# Meeting a Nudix Domain: How Two Helices Read an Acidic Patch and a Histidine Loop

The target is a NUDIX domain-containing protein from Bacillales, possibly one domain of a longer chain. Nudix proteins are best known as hydrolases that cleave nucleotide-like molecules. The binder is an 85-residue minibinder. Every structure and every binding outcome described here is computed; nothing was measured in a laboratory.

The target's sequence: MSHVRIRCTALIIDNDSILLVEYDERGVHYNLPGGGLEPGETVVEGVKREVLEETGAEIEVGPLALVYEMAPHKQSGDYNDNPEHGLHLIFECKLTSSSLPQLPPHPDPHQTTIKWIPINELDRVILIPNINEQIIDYVQNRRNIEVIEDHQLERLKLS

The starting binder's sequence: SREEADAAARKLMTDLWDYMKDGDIAGQKEALRTLRRMAQTAHLDNAAYYRRILRKVKPYVTDPEVARLWREARAAVERQLRRLQ

In the modelled complex, the binder lays helix 1 and helix 3 on the target. Two target regions matter most. One is an acidic cluster, with Glu50, Glu53 and Glu54 on a helix and Glu38 nearby. The other is a loop running from Pro105 to His110. Binder Arg55 and Lys56 form salt bridges with the acidic cluster, and Arg52 pairs with target Asp108. Binder Asp6, Asn46 and Tyr49 gather around target His106, while Trp17 and Ile53 rest against target Pro109.

Each trial applies one or more substitutions to the incumbent, the best design so far.

## Helix 3 and the acidic cluster

The first trial is Pro59→Arg. Pro59 sits late in helix 3, against target Glu84. What happens to predicted binding? Improvement. Arg59 forms a salt bridge with Glu84 and also lies along target Arg5, despite the like charge there. A positive side chain probably suits Glu84 better than an uncharged proline. This design becomes the incumbent.

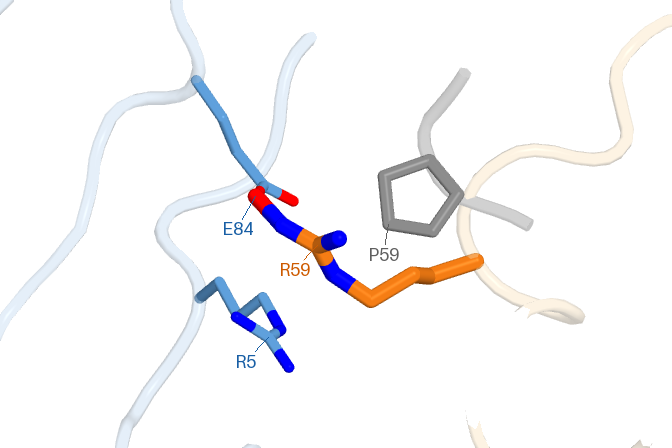
Pro59→Arg, with target Arg5 and Glu84. Each close-up shows one of several predicted models, with close polar atoms joined by dashes; some don't hold up in repeat predictions, and the text doesn't count them.

Next is Lys56→Phe. Lys56 forms salt bridges with target Glu50, Glu53, Glu54 and Asp108. Is it true that the substitution would leave binding unaffected? No, binding is predicted to drop sharply. The model finds no dependable placement for Phe56. Phenylalanine has no charge to offer four acidic residues, which likely explains much of the loss. The incumbent stays.

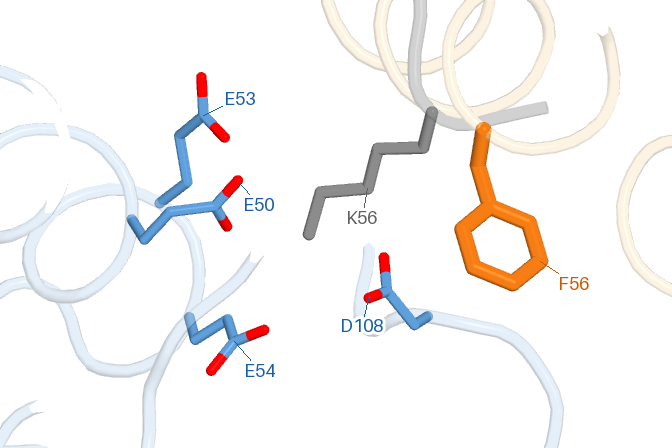
Lys56→Phe, with target Glu50, Glu53, Glu54 and Asp108.

The next trial combines Asp22→Glu/Asp45→Asn/Arg55→His. Asp22 has no steady contact in the incumbent, Asp45 only grazes target His106, and Arg55 lies against Glu38 and forms a salt bridge with Glu53. If these were the only differences from the incumbent, would binding remain the same? No, a large decrease is predicted. His55 still rests on Glu38 but loses the salt bridge, and Lys56 loses its own link to Glu53. Weaker charge pairing is a plausible cause, though the three substitutions cannot be separated. The incumbent is unchanged.

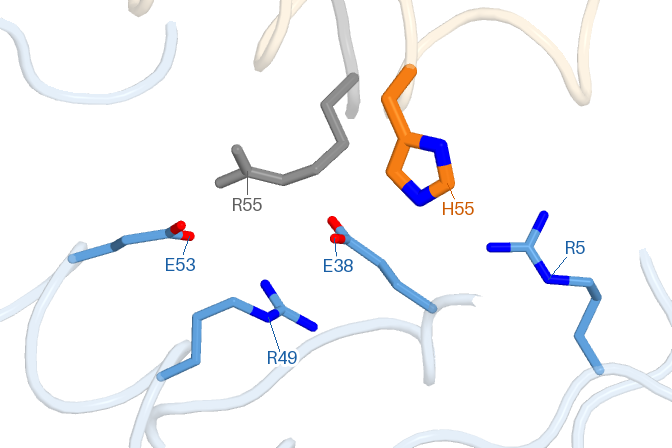
Arg55→His, with target Arg5, Glu38, Arg49 and Glu53.

Trp17→Tyr/Lys56→Arg touches both helices. Trp17 lies against target Asp108 and Pro109; Lys56 holds its four salt bridges. Is this variant a poorer binder than the incumbent? Yes, it is predicted to be poorer. Arg56 keeps all four salt bridges but comes close to the like-charged target Arg49. Tyr17 touches Pro109 and His110 and gives up Asp108. Either change could contribute, and the pair does not show which matters more. The design is not carried forward.

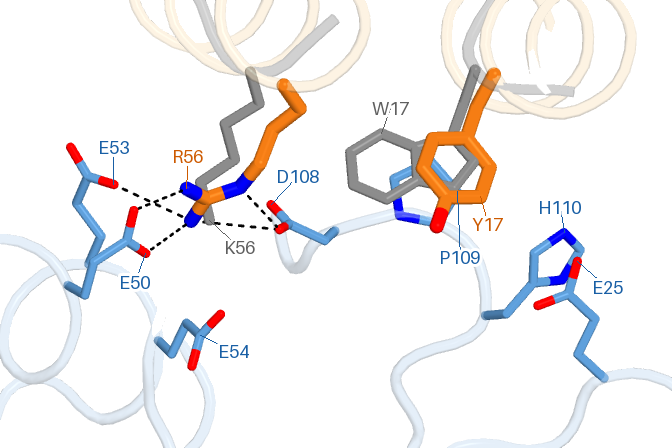
Lys56→Arg and Trp17→Tyr, with target Glu25, Glu50, Glu53, Glu54, Asp108, Pro109 and His110.

## Asp18 on helix 1, then back to the cluster

Asp18→Pro falls within helix 1. Asp18 hydrogen-bonds to target His110, although it sits near the like-charged Glu25. Beneficial, detrimental or neutral? Detrimental, and strongly so by prediction. The model does not place Pro18 with confidence. Proline tends to disrupt a helix and its side chain cannot hydrogen-bond, so both effects may be at work. The incumbent holds.

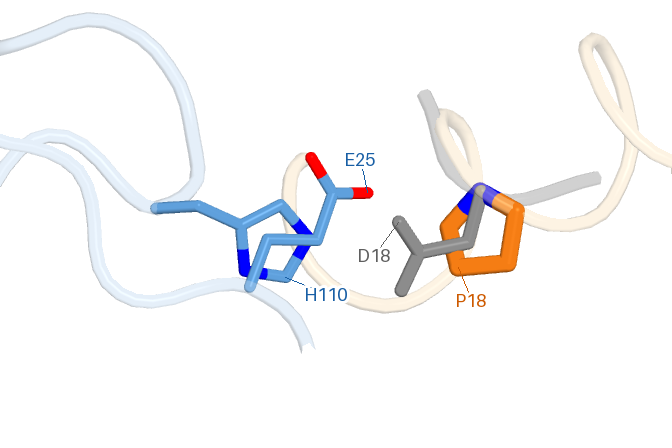
Asp18→Pro laid onto the earlier design's pose, with target Glu25 and His110.

Arg55→Ser tests Arg55 by itself, removing the side chain that meets Glu38 and pairs with Glu53. How does the result compare with the incumbent? It is predicted to bind worse. Ser55 makes no steady contact. Trp17 also leaves Asp108, Lys56 loses its bridge to Glu53, and Arg59 moves its packing from Arg5 to Glu84. Serine is probably too short and lacks the charge to replace arginine here. The incumbent remains.

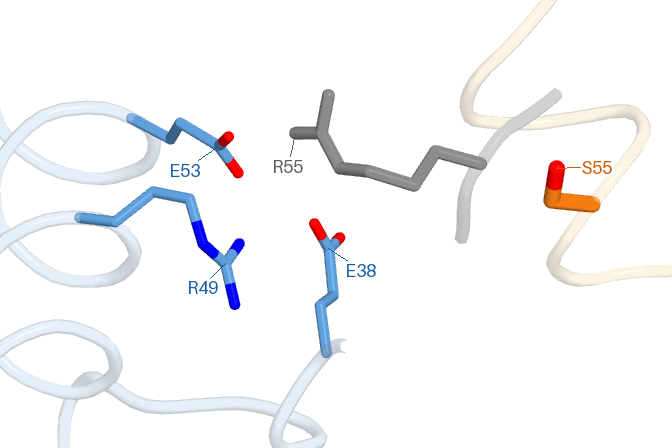
Arg55→Ser, with target Glu38, Arg49 and Glu53.

Asp22→Asn/Arg55→Tyr puts an aromatic ring at position 55. Asp22 has no steady target contact; Arg55 has the contacts just described. The one-word prediction for binding? Decline. Asn22 still touches nothing steadily, and Tyr55 only brushes Glu38. Tyrosine brings size but no positive charge for the acidic cluster, a likely handicap, though Asp22→Asn changes alongside it. This variant is set aside.

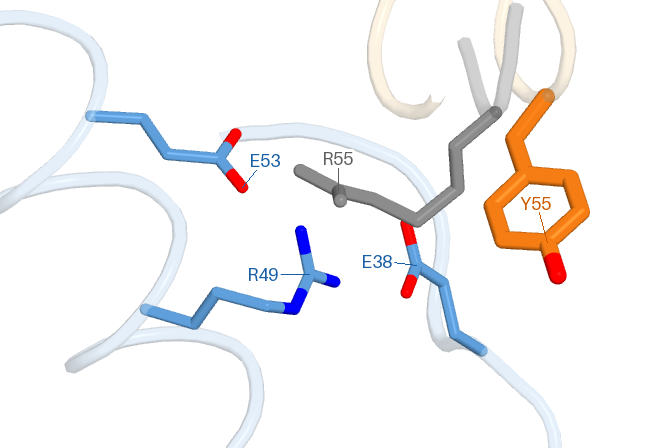
Arg55→Tyr, with target Glu38, Arg49 and Glu53.

Lys56→Glu reverses the charge at a position that pairs with four acidic target residues. Would binding be unaffected? No, a large drop is predicted. Glu56 finds a salt bridge with target Arg7 but now sits near Glu50 with the same charge. Arg55 gains a bridge to Glu50, and Tyr60 now touches Pro83, yet these gains do not appear to compensate. The four lost salt bridges are the likeliest reason. The incumbent still carries Lys56.

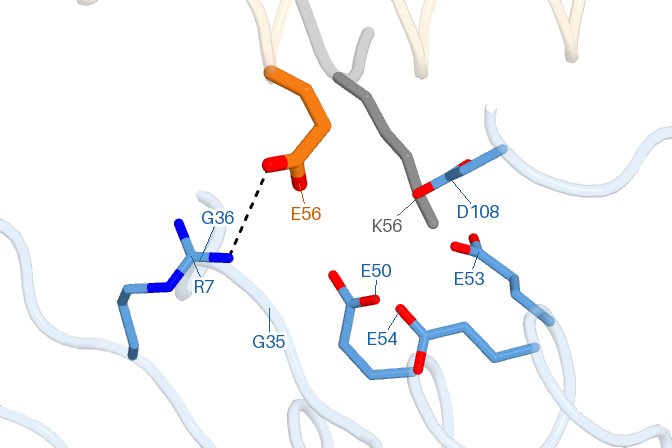
Lys56→Glu, with target Arg7, Gly35, Gly36, Glu50, Glu53, Glu54 and Asp108.

## Around target His106

Arg10→Glu/Asn46→Leu changes one residue on each helix. Arg10 has no steady target contact, while Asn46 hydrogen-bonds to His106. With only these differences, would binding remain the same? No, it is predicted to increase. Glu10 now hydrogen-bonds to His106, and Leu46 packs against it. His106 may benefit from having a polar partner and a nonpolar one together, but the trial cannot divide the credit. Both substitutions enter the new incumbent.

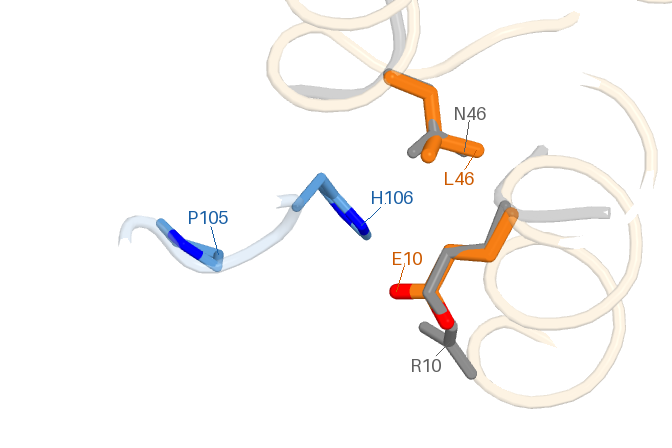
Arg10→Glu and Asn46→Leu, with target Pro105 and His106.

Glu10→Arg/Ala48→Asn/Arg59→Pro restores two earlier residues and adds a new one. Glu10 hydrogen-bonds to His106, Ala48 has no steady contact, and Arg59 pairs with Glu84. Is the variant a poorer binder than the incumbent? Yes, much poorer by prediction. Arg10 packs on Pro107, and Pro59 touches Glu84 without a salt bridge. Trp17 gains a hydrogen bond to Glu25 and Tyr49 one to the backbone of Pro107, but Thr14 leaves Pro109. Losing the polar links at positions 10 and 59 may outweigh the gains, with no way to split the effect. The incumbent keeps Glu10 and Arg59.

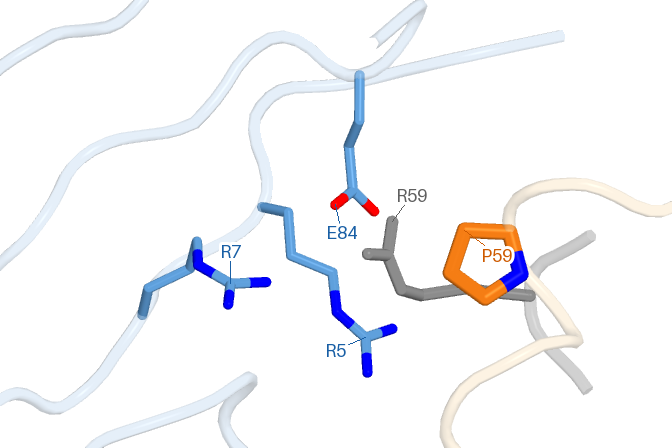
Arg59→Pro, with target Arg5, Arg7 and Glu84.

Asp6→Thr/Met13→Phe alters helix 1. Asp6 packs against His106, and Met13 lightly touches Pro109. Which label fits: beneficial, detrimental or neutral? Detrimental, with a large predicted loss. Thr6 still meets His106, and Phe13 covers Asp108 and Pro109. However, Trp17 leaves Asp108, Leu46 leaves His106 and Arg52 leaves Glu53. The bulkier Phe13 may disturb its neighbors, but Asp6→Thr could also contribute. The design is dropped.

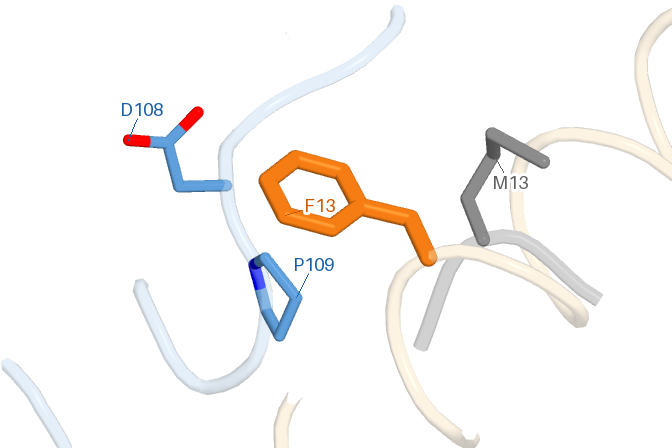
Met13→Phe, with target Asp108 and Pro109.

## Positions without steady target contact

Lys11→Arg sits on helix 1, where Lys11 makes no steady contact with the target. How does the variant compare with the incumbent? It is predicted to bind comparably. Arg11 makes no steady contact either, and the positive charge is kept, so a small effect is unsurprising. Lys11 stays in the incumbent.

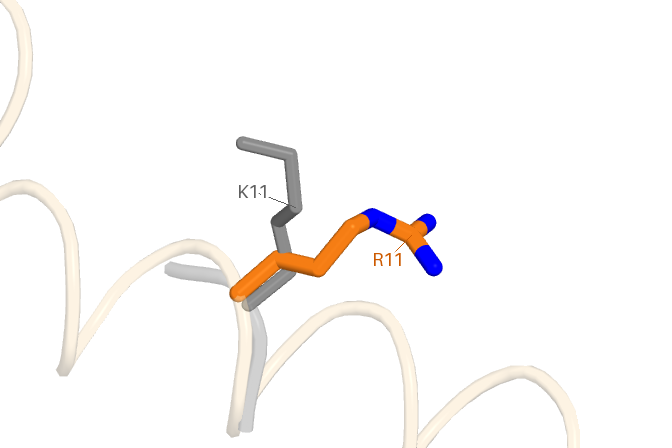
Lys11→Arg, with no target residue close enough to be drawn.

Lys11→Arg/Asp15→Glu/Ala47→Leu includes that same substitution with two others. None of the three original residues steadily touches the target. The predicted effect on binding? Improvement. The new residues make no steady target contact either, so the contacts do not explain the gain. Since Lys11→Arg alone changes little, Asp15→Glu, Ala47→Leu or the combination seems responsible. All three join the incumbent.

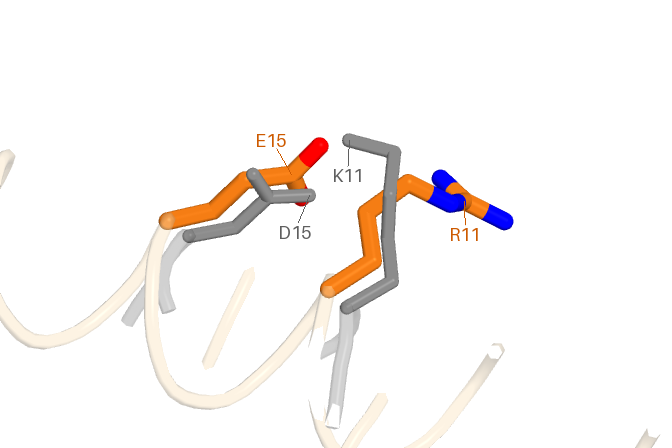
Lys11→Arg and Asp15→Glu, with no target residue close enough to be drawn.

## The loop from His106 to His110, and Glu84

Asp6→His/Arg59→Gln works at both ends of the interface. Asp6 packs on His106; Arg59 pairs with Glu84 and lies along Arg5. Would binding be unaffected? No, it is predicted to fall a long way. His6 both packs on and hydrogen-bonds to His106, while Gln59 keeps only Arg5. Uncharged glutamine cannot form the salt bridge to Glu84, a probable part of the loss, but the role of His6 is unresolved. The incumbent stands.

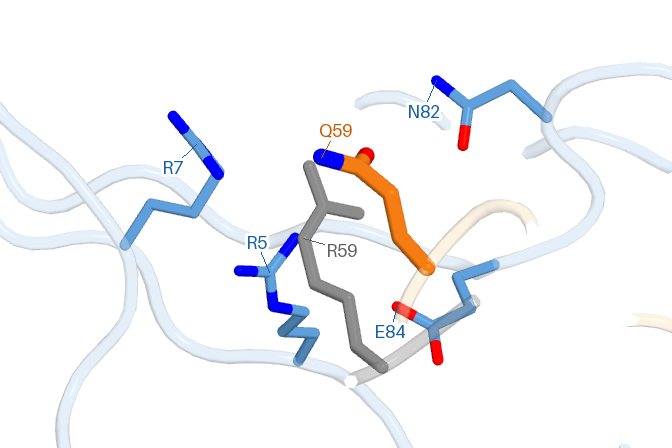
Arg59→Gln, with target Arg5, Arg7, Asn82 and Glu84.

Thr14→Tyr/Asp18→Arg changes two helix 1 residues. Thr14 packs on Pro109, and Asp18 hydrogen-bonds to His110. If nothing else differed from the incumbent, would binding stay the same? No, it is predicted to decrease. Tyr14 reaches Pro109 and His110 and hydrogen-bonds to the latter's backbone, but Arg18 has no steady contact. Trp17 also leaves Asp108, and Lys56 loses Glu53. The missing Asp18 contact may matter, though the shared result cannot prove it. Neither substitution is kept.

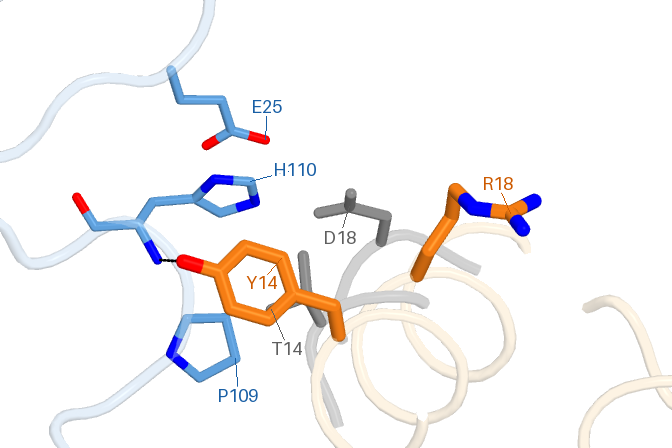
Thr14→Tyr and Asp18→Arg, with target Glu25, Pro109 and His110.

Ile53→Gln replaces a nonpolar residue that packs against Asp108. Is the variant a poorer binder than the incumbent? Yes, far poorer by prediction. Gln53 hydrogen-bonds to Asp108, but Thr14 loses Pro109, Trp17 loses Asp108 and Lys56 loses its bridge to Glu53. A polar side chain seems a poor substitute for isoleucine's nonpolar packing here. Ile53 remains.

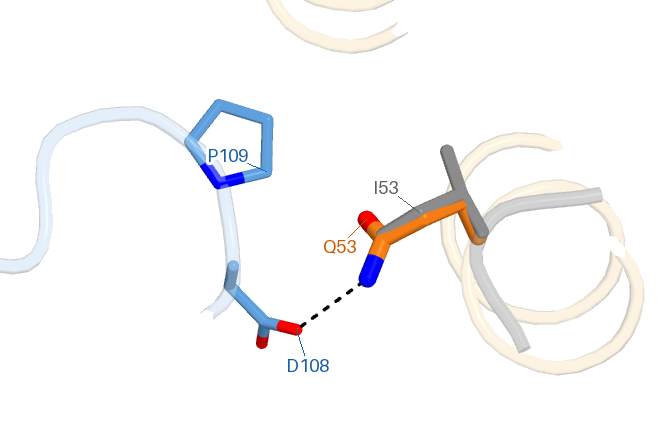
Ile53→Gln, with target Asp108 and Pro109.

Asp6→Ser/Arg52→Leu/Ile53→Leu changes three contact residues. Asp6 packs on His106, Arg52 hydrogen-bonds to the backbone of His106 and pairs with Asp108, and Ile53 packs on Asp108. Beneficial, detrimental or neutral? Detrimental, again with a large predicted loss. None of the three new side chains has a reliable modelled position. Leucine cannot replace Arg52's charge or hydrogen bond, a likely contributor, but the individual effects remain mixed. The incumbent is retained.

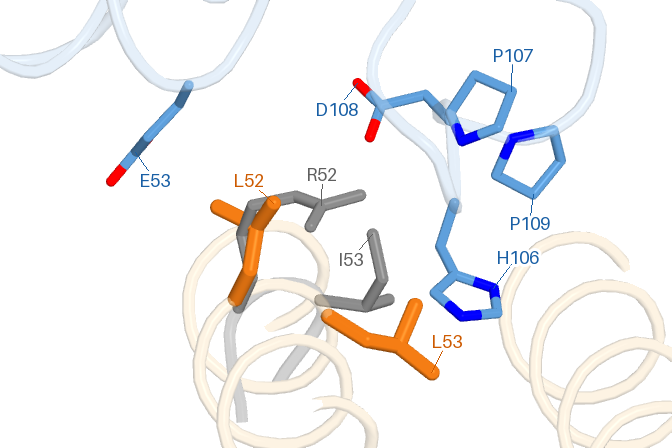
Arg52→Leu and Ile53→Leu, with target Glu53, His106, Pro107, Asp108 and Pro109.

## The overall best design

The best design is the incumbent that gained Arg11, Glu15 and Leu47, on top of Glu10, Leu46 and Arg59. It is predicted to bind far better than the starting binder.

The best binder's sequence: SREEADAAAERLMTELWDYMKDGDIAGQKEALRTLRRMAQTAHLDLLAYYRRILRKVKRYVTDPEVARLWREARAAVERQLRRLQ

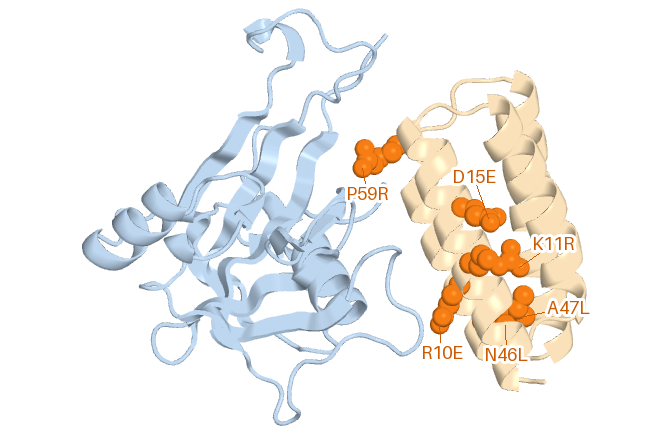
The whole final complex, with the target in pale blue, the binder in pale orange and the side chains that differ from the start as orange spheres.

## What this target wants from a binder

The predictions favor positive charge facing the acidic cluster. Lys56 is the clearest case: Phe and Glu each cause a large predicted loss alone, while Arg is tested only alongside Trp17→Tyr. Arg55 is also favored, since Ser alone weakens predicted binding; His and Tyr fare poorly too, but in combinations. At position 59, Arg beats Pro directly and offers Glu84 a salt bridge.

Around His106, the favored pair is Glu10 and Leu46, one polar and one nonpolar, though their separate contributions are unknown. Every variant that changes Asp6 does much worse, always with other substitutions present, so keeping it is the cautious choice.

Near Asp108 and Pro109, the predictions favor nonpolar Ile53 over Gln. Keeping Trp17 and Arg52 is sensible but less firmly supported, because neither is tested alone. On helix 1, avoid proline at position 18; Asp18, with its hydrogen bond to His110, is the safer choice.

Finally, residues without steady target contact can still matter. Glu15 and Leu47 arrive with a predicted gain that the contacts leave unexplained.